Engineer: The target is an alcaligin biosynthesis protein from Pseudomonadota: MNPVEFEHHYPDVGTMRLRGLDLPGDANLLHDWVNRDHARFWGMQGTSLEDVLDNYRKLQESGHAQAYLGWLGDQPAFLLEVYDPGHDIVGQHYPVEPGDVGMHFLTAPPTRHTPGFTRAVISTILAFLFRHPATQRVVVEPDVRNARIHPLNRWAGFVYEREIPLPHKQAHLAFCQRRHFLATQDKGTP

The starting design is a 64-residue minibinder: MLTDEEVERIIRELFDAWIEAKNAGDEELAKERYRLLIRTAIFFYKNYPDFDYSSVRLRYRFSR

Predicted starting complex, target first:
Amino acid sequence: MNPVEFEHHYPDVGTMRLRGLDLPGDANLLHDWVNRDHARFWGMQGTSLEDVLDNYRKLQESGHAQAYLGWLGDQPAFLLEVYDPGHDIVGQHYPVEPGDVGMHFLTAPPTRHTPGFTRAVISTILAFLFRHPATQRVVVEPDVRNARIHPLNRWAGFVYEREIPLPHKQAHLAFCQRRHFLATQDKGTP
Amino acid sequence: MLTDEEVERIIRELFDAWIEAKNAGDEELAKERYRLLIRTAIFFYKNYPDFDYSSVRLRYRFSR
């Protein structure tokens, strides 16, 4: 099992940790998650266990992306993909700058209501990404139809700039600046 | 009306044509092929809004 790479404690939620995705060990969990209704915008519904394994092996072997499994206490909590926008189709839609990092995340299926859970997830992800001083800006490109993620992204500090057509979705192009994240870290991060 | 299989095949072929131009280092052709891919995708969003584009996402993640 890969070592914990980052952790942060939220008094009203608990301790969030993340580590590199472990293949094949995590594949059954991921296969369950991506086939659930809450994952409809993740783009992997209907995939087999073998397809999930192959996808994440190729992602990690690409040299341009990495995947992580996040935990709340001892419970799996989120899946994170981190990628280089210069080696992704999103980079065809805006001038990629040094210090740009792309990400996608998927929360675990809801089993119990925990107030502040999803805010703690995105806060953990941003804290993890911005821990490297070279990381200056995070880009996301959520599906315009994913109504639940847009208020969360805006709360986290993403500024929505415009809609872009991708081969697989109409998306919002949105950015979170390091300077903005650090300013909100002083004011509201638990 | 195109079938779901035909929609997917057209997008996949246009994506592969764009990648081919990129791999050849032909920047002008790559830009032209990308523009066609995107114009075609926009046409499909308007005319086939219920089609599941997940296979397109899965393909180009693999081709990164």

How does it sit?

Analyst: Every structure and binding outcome here is a computed prediction, with no experimental measurement behind it. The binder's F15 and W18 in helix 1 and Y34 in helix 2 gather around target I89, Q92 and H93. Helix 2 continues along target residues P165 to Q170, and the binder's tail loop reaches toward target N55, K58 and E81. This design is our template until a better mutant replaces it.

Engineer: What does Y34E/L58H/F62E do? Y34 hydrogen-bonds to target H93, while L58 and F62 rest against target N55 and K58.

Analyst: Predicted affinity falls sharply, and the mutant cannot be placed reliably. Trading two aromatic rings for carboxylates probably costs packing, though the edits cannot be separated.

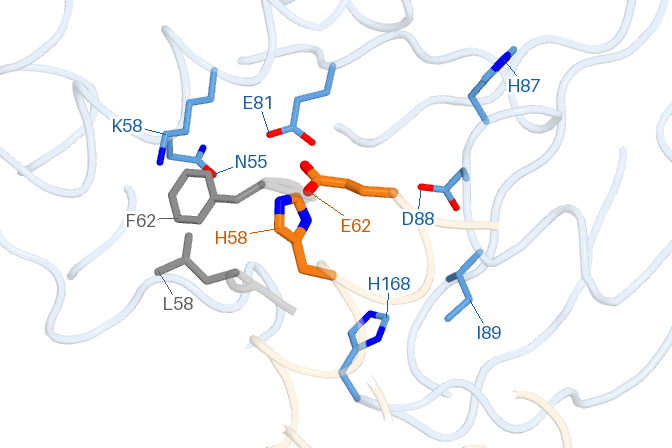
F62E and L58H overlaid on the template's pose near target N55 and K58, with old side chains gray, new ones orange and target residues blue. The close-ups each come from a single predicted structure, whose polar contacts are dashed; the text goes by what most predictions agree on, which may be fewer bonds.

Engineer: And K22R/Y45F? K22 in helix 1 grazes target Q92, and Y45 in helix 2 hydrogen-bonds to the target backbone at L166, H168 and K169.

Analyst: The pair is expected to hurt. The pose is uncertain, but phenylalanine lacks tyrosine's hydroxyl, so lost hydrogen bonds are a plausible cause.

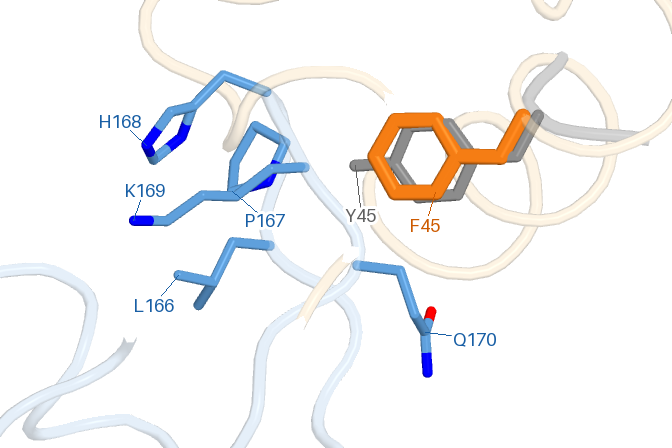
Y45F overlaid on the template's pose beside target L166 to Q170.

Engineer: What about R9E/W18Y/R35K? W18 lies against target I89 and Q92, while the two helical arginines have no lasting target contact.

Analyst: Predicted affinity rises greatly, and this becomes the template. The pose shifts, and Y18 keeps both neighbours while adding a hydrogen bond to target Q92. The smaller ring may fit better, although E9 and K35, still off the interface, could contribute indirectly.

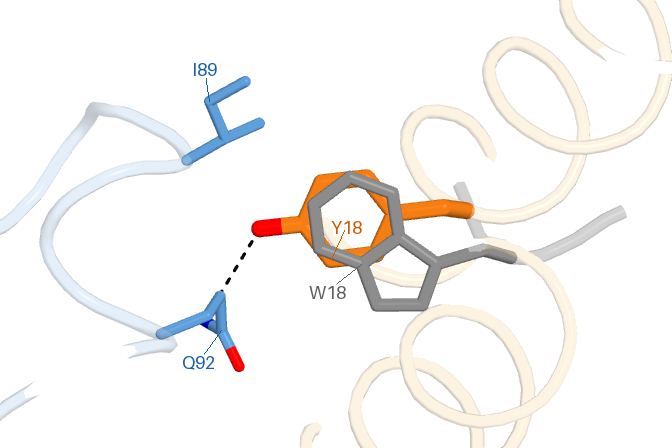
W18Y beside target I89 and Q92.

Engineer: How does Y34H/Y53S fare? Y34 contacts target I89, Q92 and H93, and Y53 in the tail meets target H168.

Analyst: The modelled interface deteriorates badly, leaving no dependable pose. Both replacements are smaller and may fail to reach those partners.

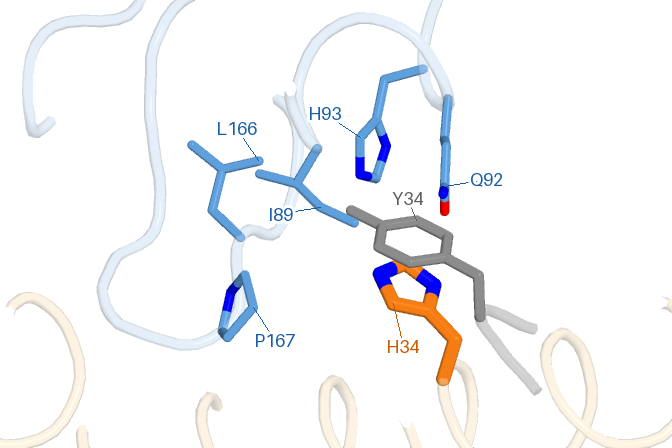
Y34H near target I89, Q92 and H93.

Engineer: Y18H/Y60G changes the tyrosine bonded to target Q92 and a tail residue lying against target K58. What happens?

Analyst: It is predicted to be helpful, and both edits enter the template. H18 only brushes target Q92, and G60 has no steady partner. However, binder R64 gains a salt bridge to target E81 and a backbone hydrogen bond to target H168. Glycine's flexibility may let the tail's end settle there.

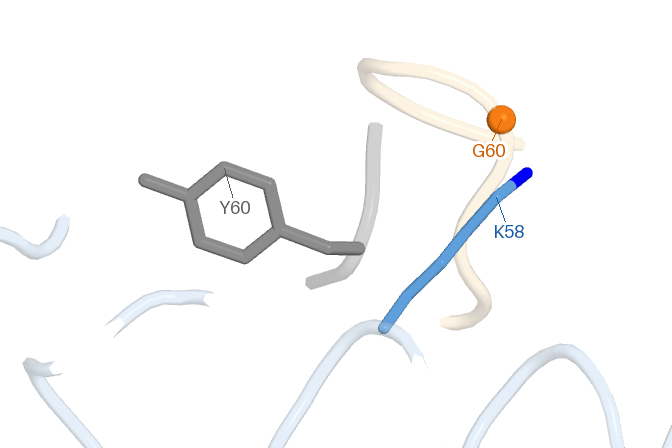
Y60G near target K58, with the old binder overlaid on the new pose.

Engineer: And H18Y/I42T? H18 is at the edge of target Q92, and I42 in helix 2 sits against target P165.

Analyst: Predicted affinity is essentially unchanged, so the template stays. Y18 rests against target Q92, while T42 hardly reaches target P165. Binder R59 takes over R64's salt bridge to target E81, so gains and losses may cancel.

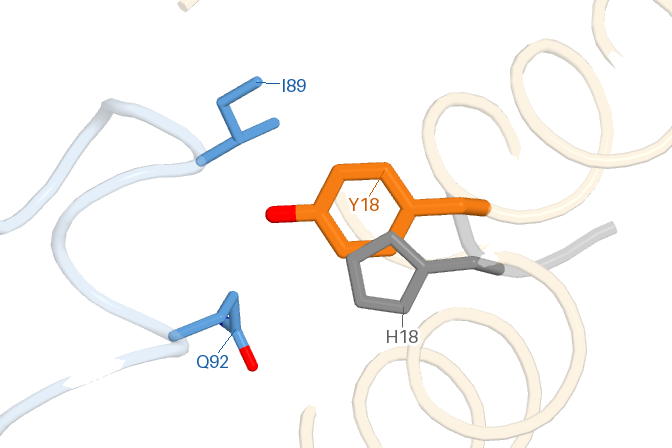
H18Y beside target I89 and Q92.

Engineer: What of I38M/R57H? I38 in helix 2 touches target H93 and P165 to P167, while R57 in the tail has no steady partner.

Analyst: This is expected to hurt considerably. H57 reaches target T47 and the backbone of target Q45, but M38 loses target H93 and binder I42 loses target P165. Flexible methionine may seat the helix less well than branched isoleucine.

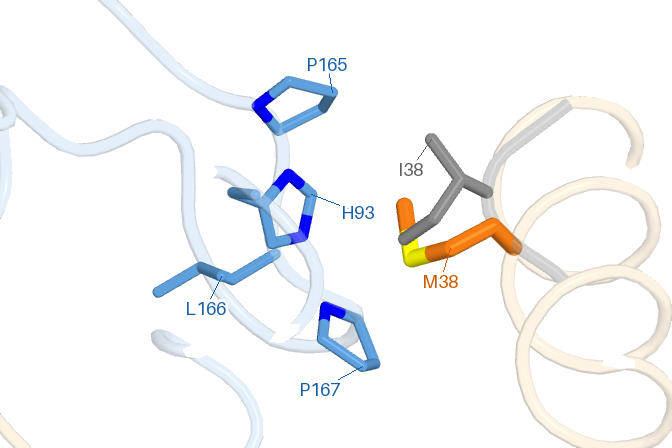
I38M among target H93, P165, L166 and P167.

Engineer: How about I11K/F15Y/G60L? In helix 1, I11 contacts target P167 and F15 skims target I89. G60 has no regular contact.

Analyst: Predicted affinity drops steeply. K11 hydrogen-bonds to the backbone of target P167, Y15 remains marginal, and L60 meets target P167 and H168. The pose shifts and binder Y53, L58 and R64 lose packing, suggesting that the new contacts displace more useful ones.

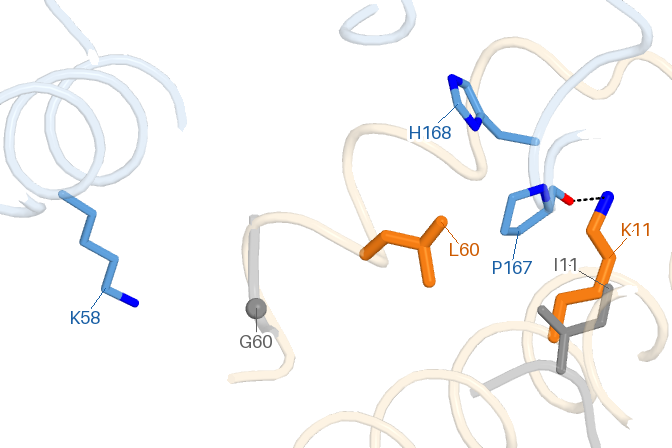
I11K and G60L with target K58, P167 and H168.

Engineer: And Y34R/R64Q? Y34 bonds to target H93, while R64 lies among target W42, M44 and H104 and pairs with target E81.

Analyst: The combination is predicted to be very harmful, and no clear pose emerges. Glutamine cannot form the salt bridge, and arginine probably substitutes poorly for the ring at position 34.

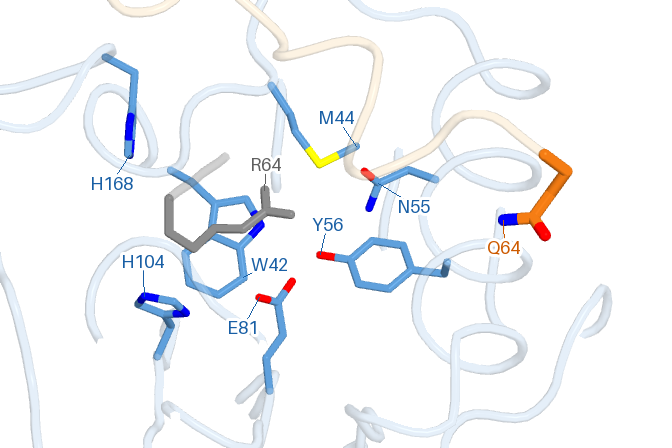
R64Q overlaid on the template's pose among target W42, M44, E81 and H104.

Engineer: What does Y34F/L37R give? Y34 has its bond to target H93, and L37, a helical turn along, covers target P167.

Analyst: A large fall in predicted affinity, with the placement unresolved. Removing the hydroxyl could be responsible, as could putting a charge against nonpolar proline.

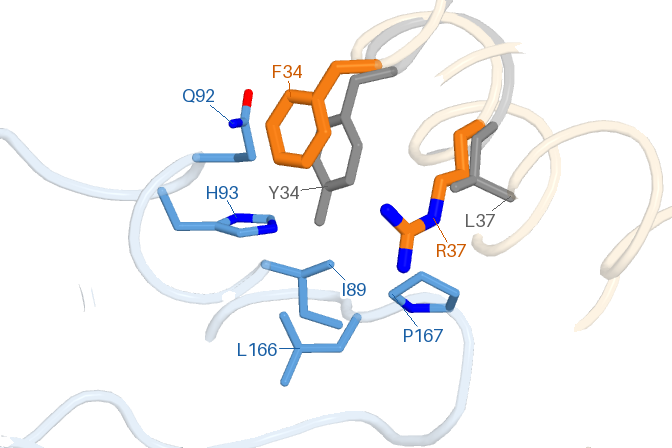
Y34F and L37R overlaid on the template's pose near target H93 and P167.

Engineer: In F15D/K22T, F15 only lightly touches target I89, and K22 has no steady contact. How does that go?

Analyst: It is expected to hurt badly. Neither new residue holds a target contact, and the interface changes do not explain so large a loss. Aspartate might disturb packing between the binder's own helices.

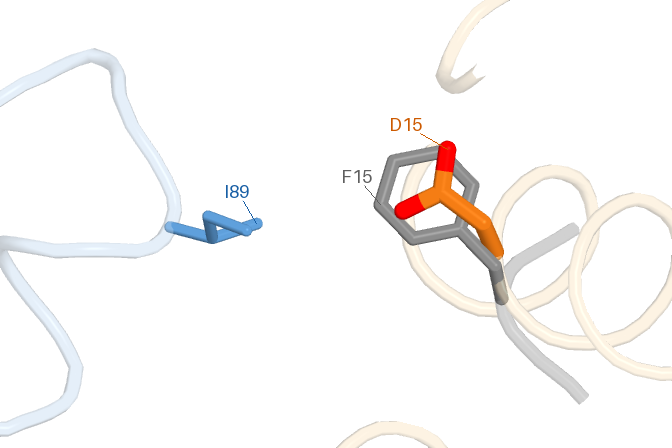
F15D near target I89.

Engineer: And I42N/Y45E/R64V? I42 meets target P165, Y45 bonds to the backbone of target L166 and K169, and R64 pairs with target E81.

Analyst: The modelled interface deteriorates severely, with no trustworthy pose. Glutamate cannot donate hydrogen bonds to backbone carbonyls, and valine cannot make a salt bridge, so several losses may add up.

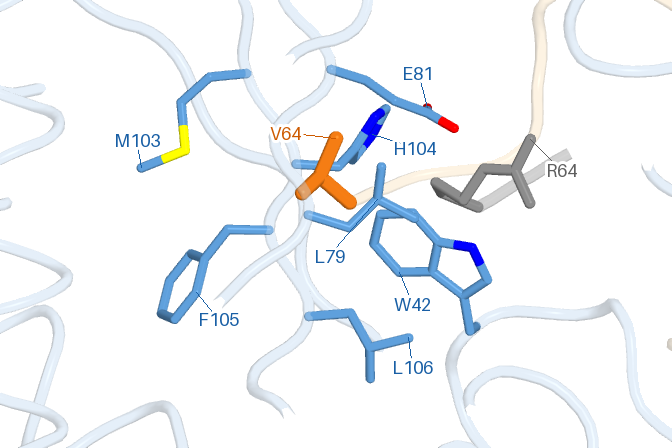
R64V overlaid on the template's pose near target W42, E81 and H104.

Engineer: What about H18L/L58F/S63T? H18 brushes target Q92, L58 now leans on target P167, and S63 in the tail skims target W42, G43 and H168.

Analyst: Predicted affinity falls far below the template's. The binder's position is uncertain, and the contacts single out no cause.

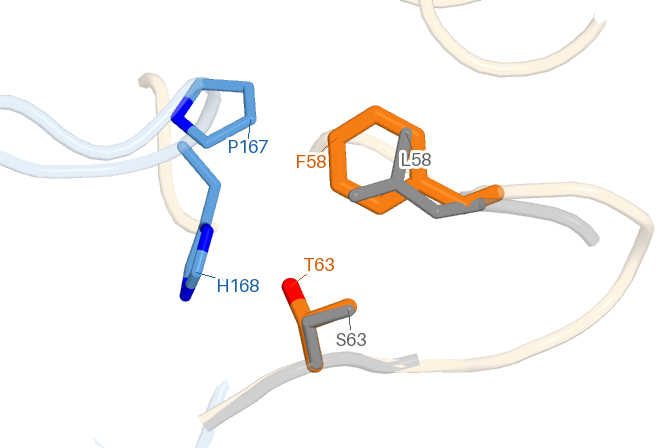
S63T and L58F near target P167 and H168.

Engineer: How does Y45F/S63V compare? Y45 bonds to the backbone of target L166 and K169, and S63 lightly touches target H168.

Analyst: It is predicted to be harmful. F45 still lies against target H168 and K169, and V63 meets target H168, but position 45 loses its hydrogen bonds. Both mutants carrying Y45F do worse, which suggests the hydroxyl matters.

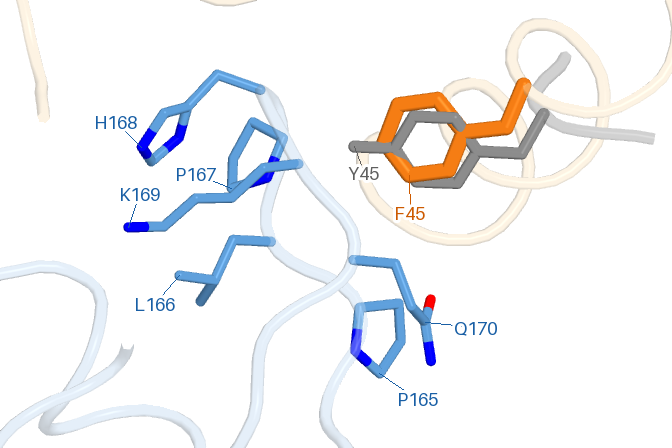
Y45F beside target P165 to Q170.

Engineer: And L37S/Y45Q/R64H? The old residues engage target P167, the neighbouring target backbone and target E81, respectively.

Analyst: Expected binding is much weaker. S37 and Q45 scarcely reach the target. H64 keeps contact with target W42 and M44 but has no salt bridge. All three side chains may simply be too short.

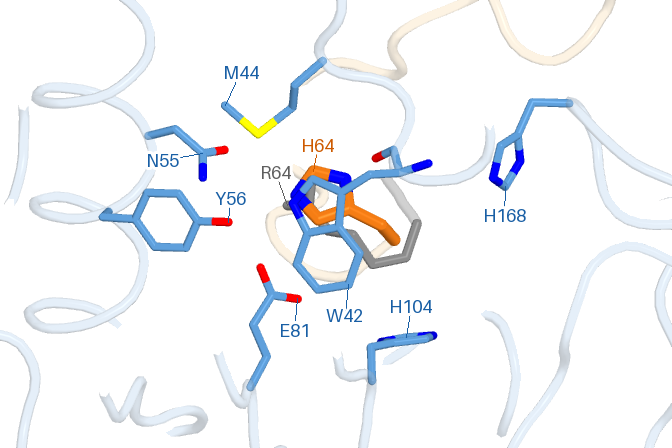
R64H among target W42, M44, E81 and H104.

Engineer: What happens with Y45N/S54H/G60D? Y45 bonds to target L166 and K169, S54 in the tail shares a backbone-to-backbone hydrogen bond with target H168, and G60 has no steady partner.

Analyst: Predicted affinity falls heavily, and the pose is undetermined. Asparagine probably lacks tyrosine's reach, and replacing glycine may restrict the tail.

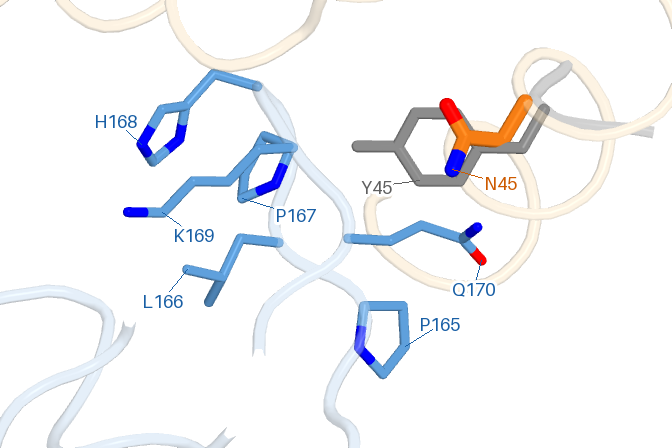
Y45N overlaid on the template's pose beside target P165 to Q170.

Engineer: And I42T/Y45R? I42 rests on target P165, while Y45 touches target P165, K169 and Q170 alongside its backbone bonds.

Analyst: The modelled interface improves, making this the template. T42 only grazes target P165, but R45 hydrogen-bonds to the backbone of target L166 and P167 and lies along target K169. Binder R57 also gains salt bridges to target D51 and D54. Arginine is long and donates hydrogen bonds, which probably suits this site. I42T appeared harmless alongside H18Y, so Y45R is the likelier contributor, though it is never tested alone.

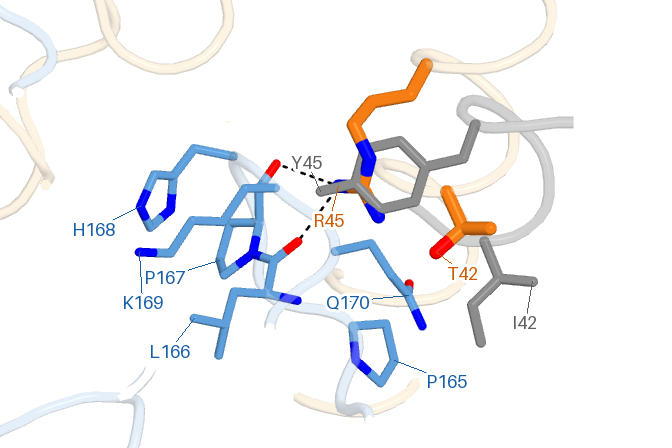
Y45R and I42T beside target P165 to Q170.

Engineer: Which design is best overall?

Analyst: That one, with predicted affinity far above the start. It carries R9E/W18H/R35K/I42T/Y45R/Y60G, and its sequence is: MLTDEEVEEIIRELFDAHIEAKNAGDEELAKERYKLLIRTATFFRKNYPDFDYSSVRLRGRFSR

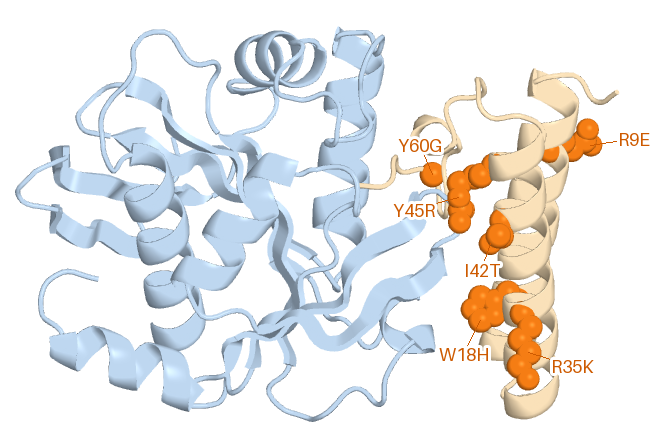
The final complex, with the target pale blue, the binder pale orange and side chains that differ from the start as orange spheres.

Engineer: So what does this target want from a binder?

Analyst: The final interface is modelled with confidence, though every mutant combines edits, so single-position preferences remain inferences. The predictions favor tyrosine at binder position 34, covering target I89 and Q92 and bonding to target H93, with F15 and a modest polar ring at 18 nearby. They favor nonpolar L37, I38 and A41 against target P165 to P167, and a long hydrogen-bond donor at 45, arginine or tyrosine, for the adjoining target backbone.

In the tail, they favor glycine at 60, R57 facing target D51 and D54, and R64 reaching target E81 among target W42, M44 and H104. They argue against replacing Y34 or R64, placing charges at 15 or 37, or giving position 45 a side chain that is short or unable to donate a hydrogen bond.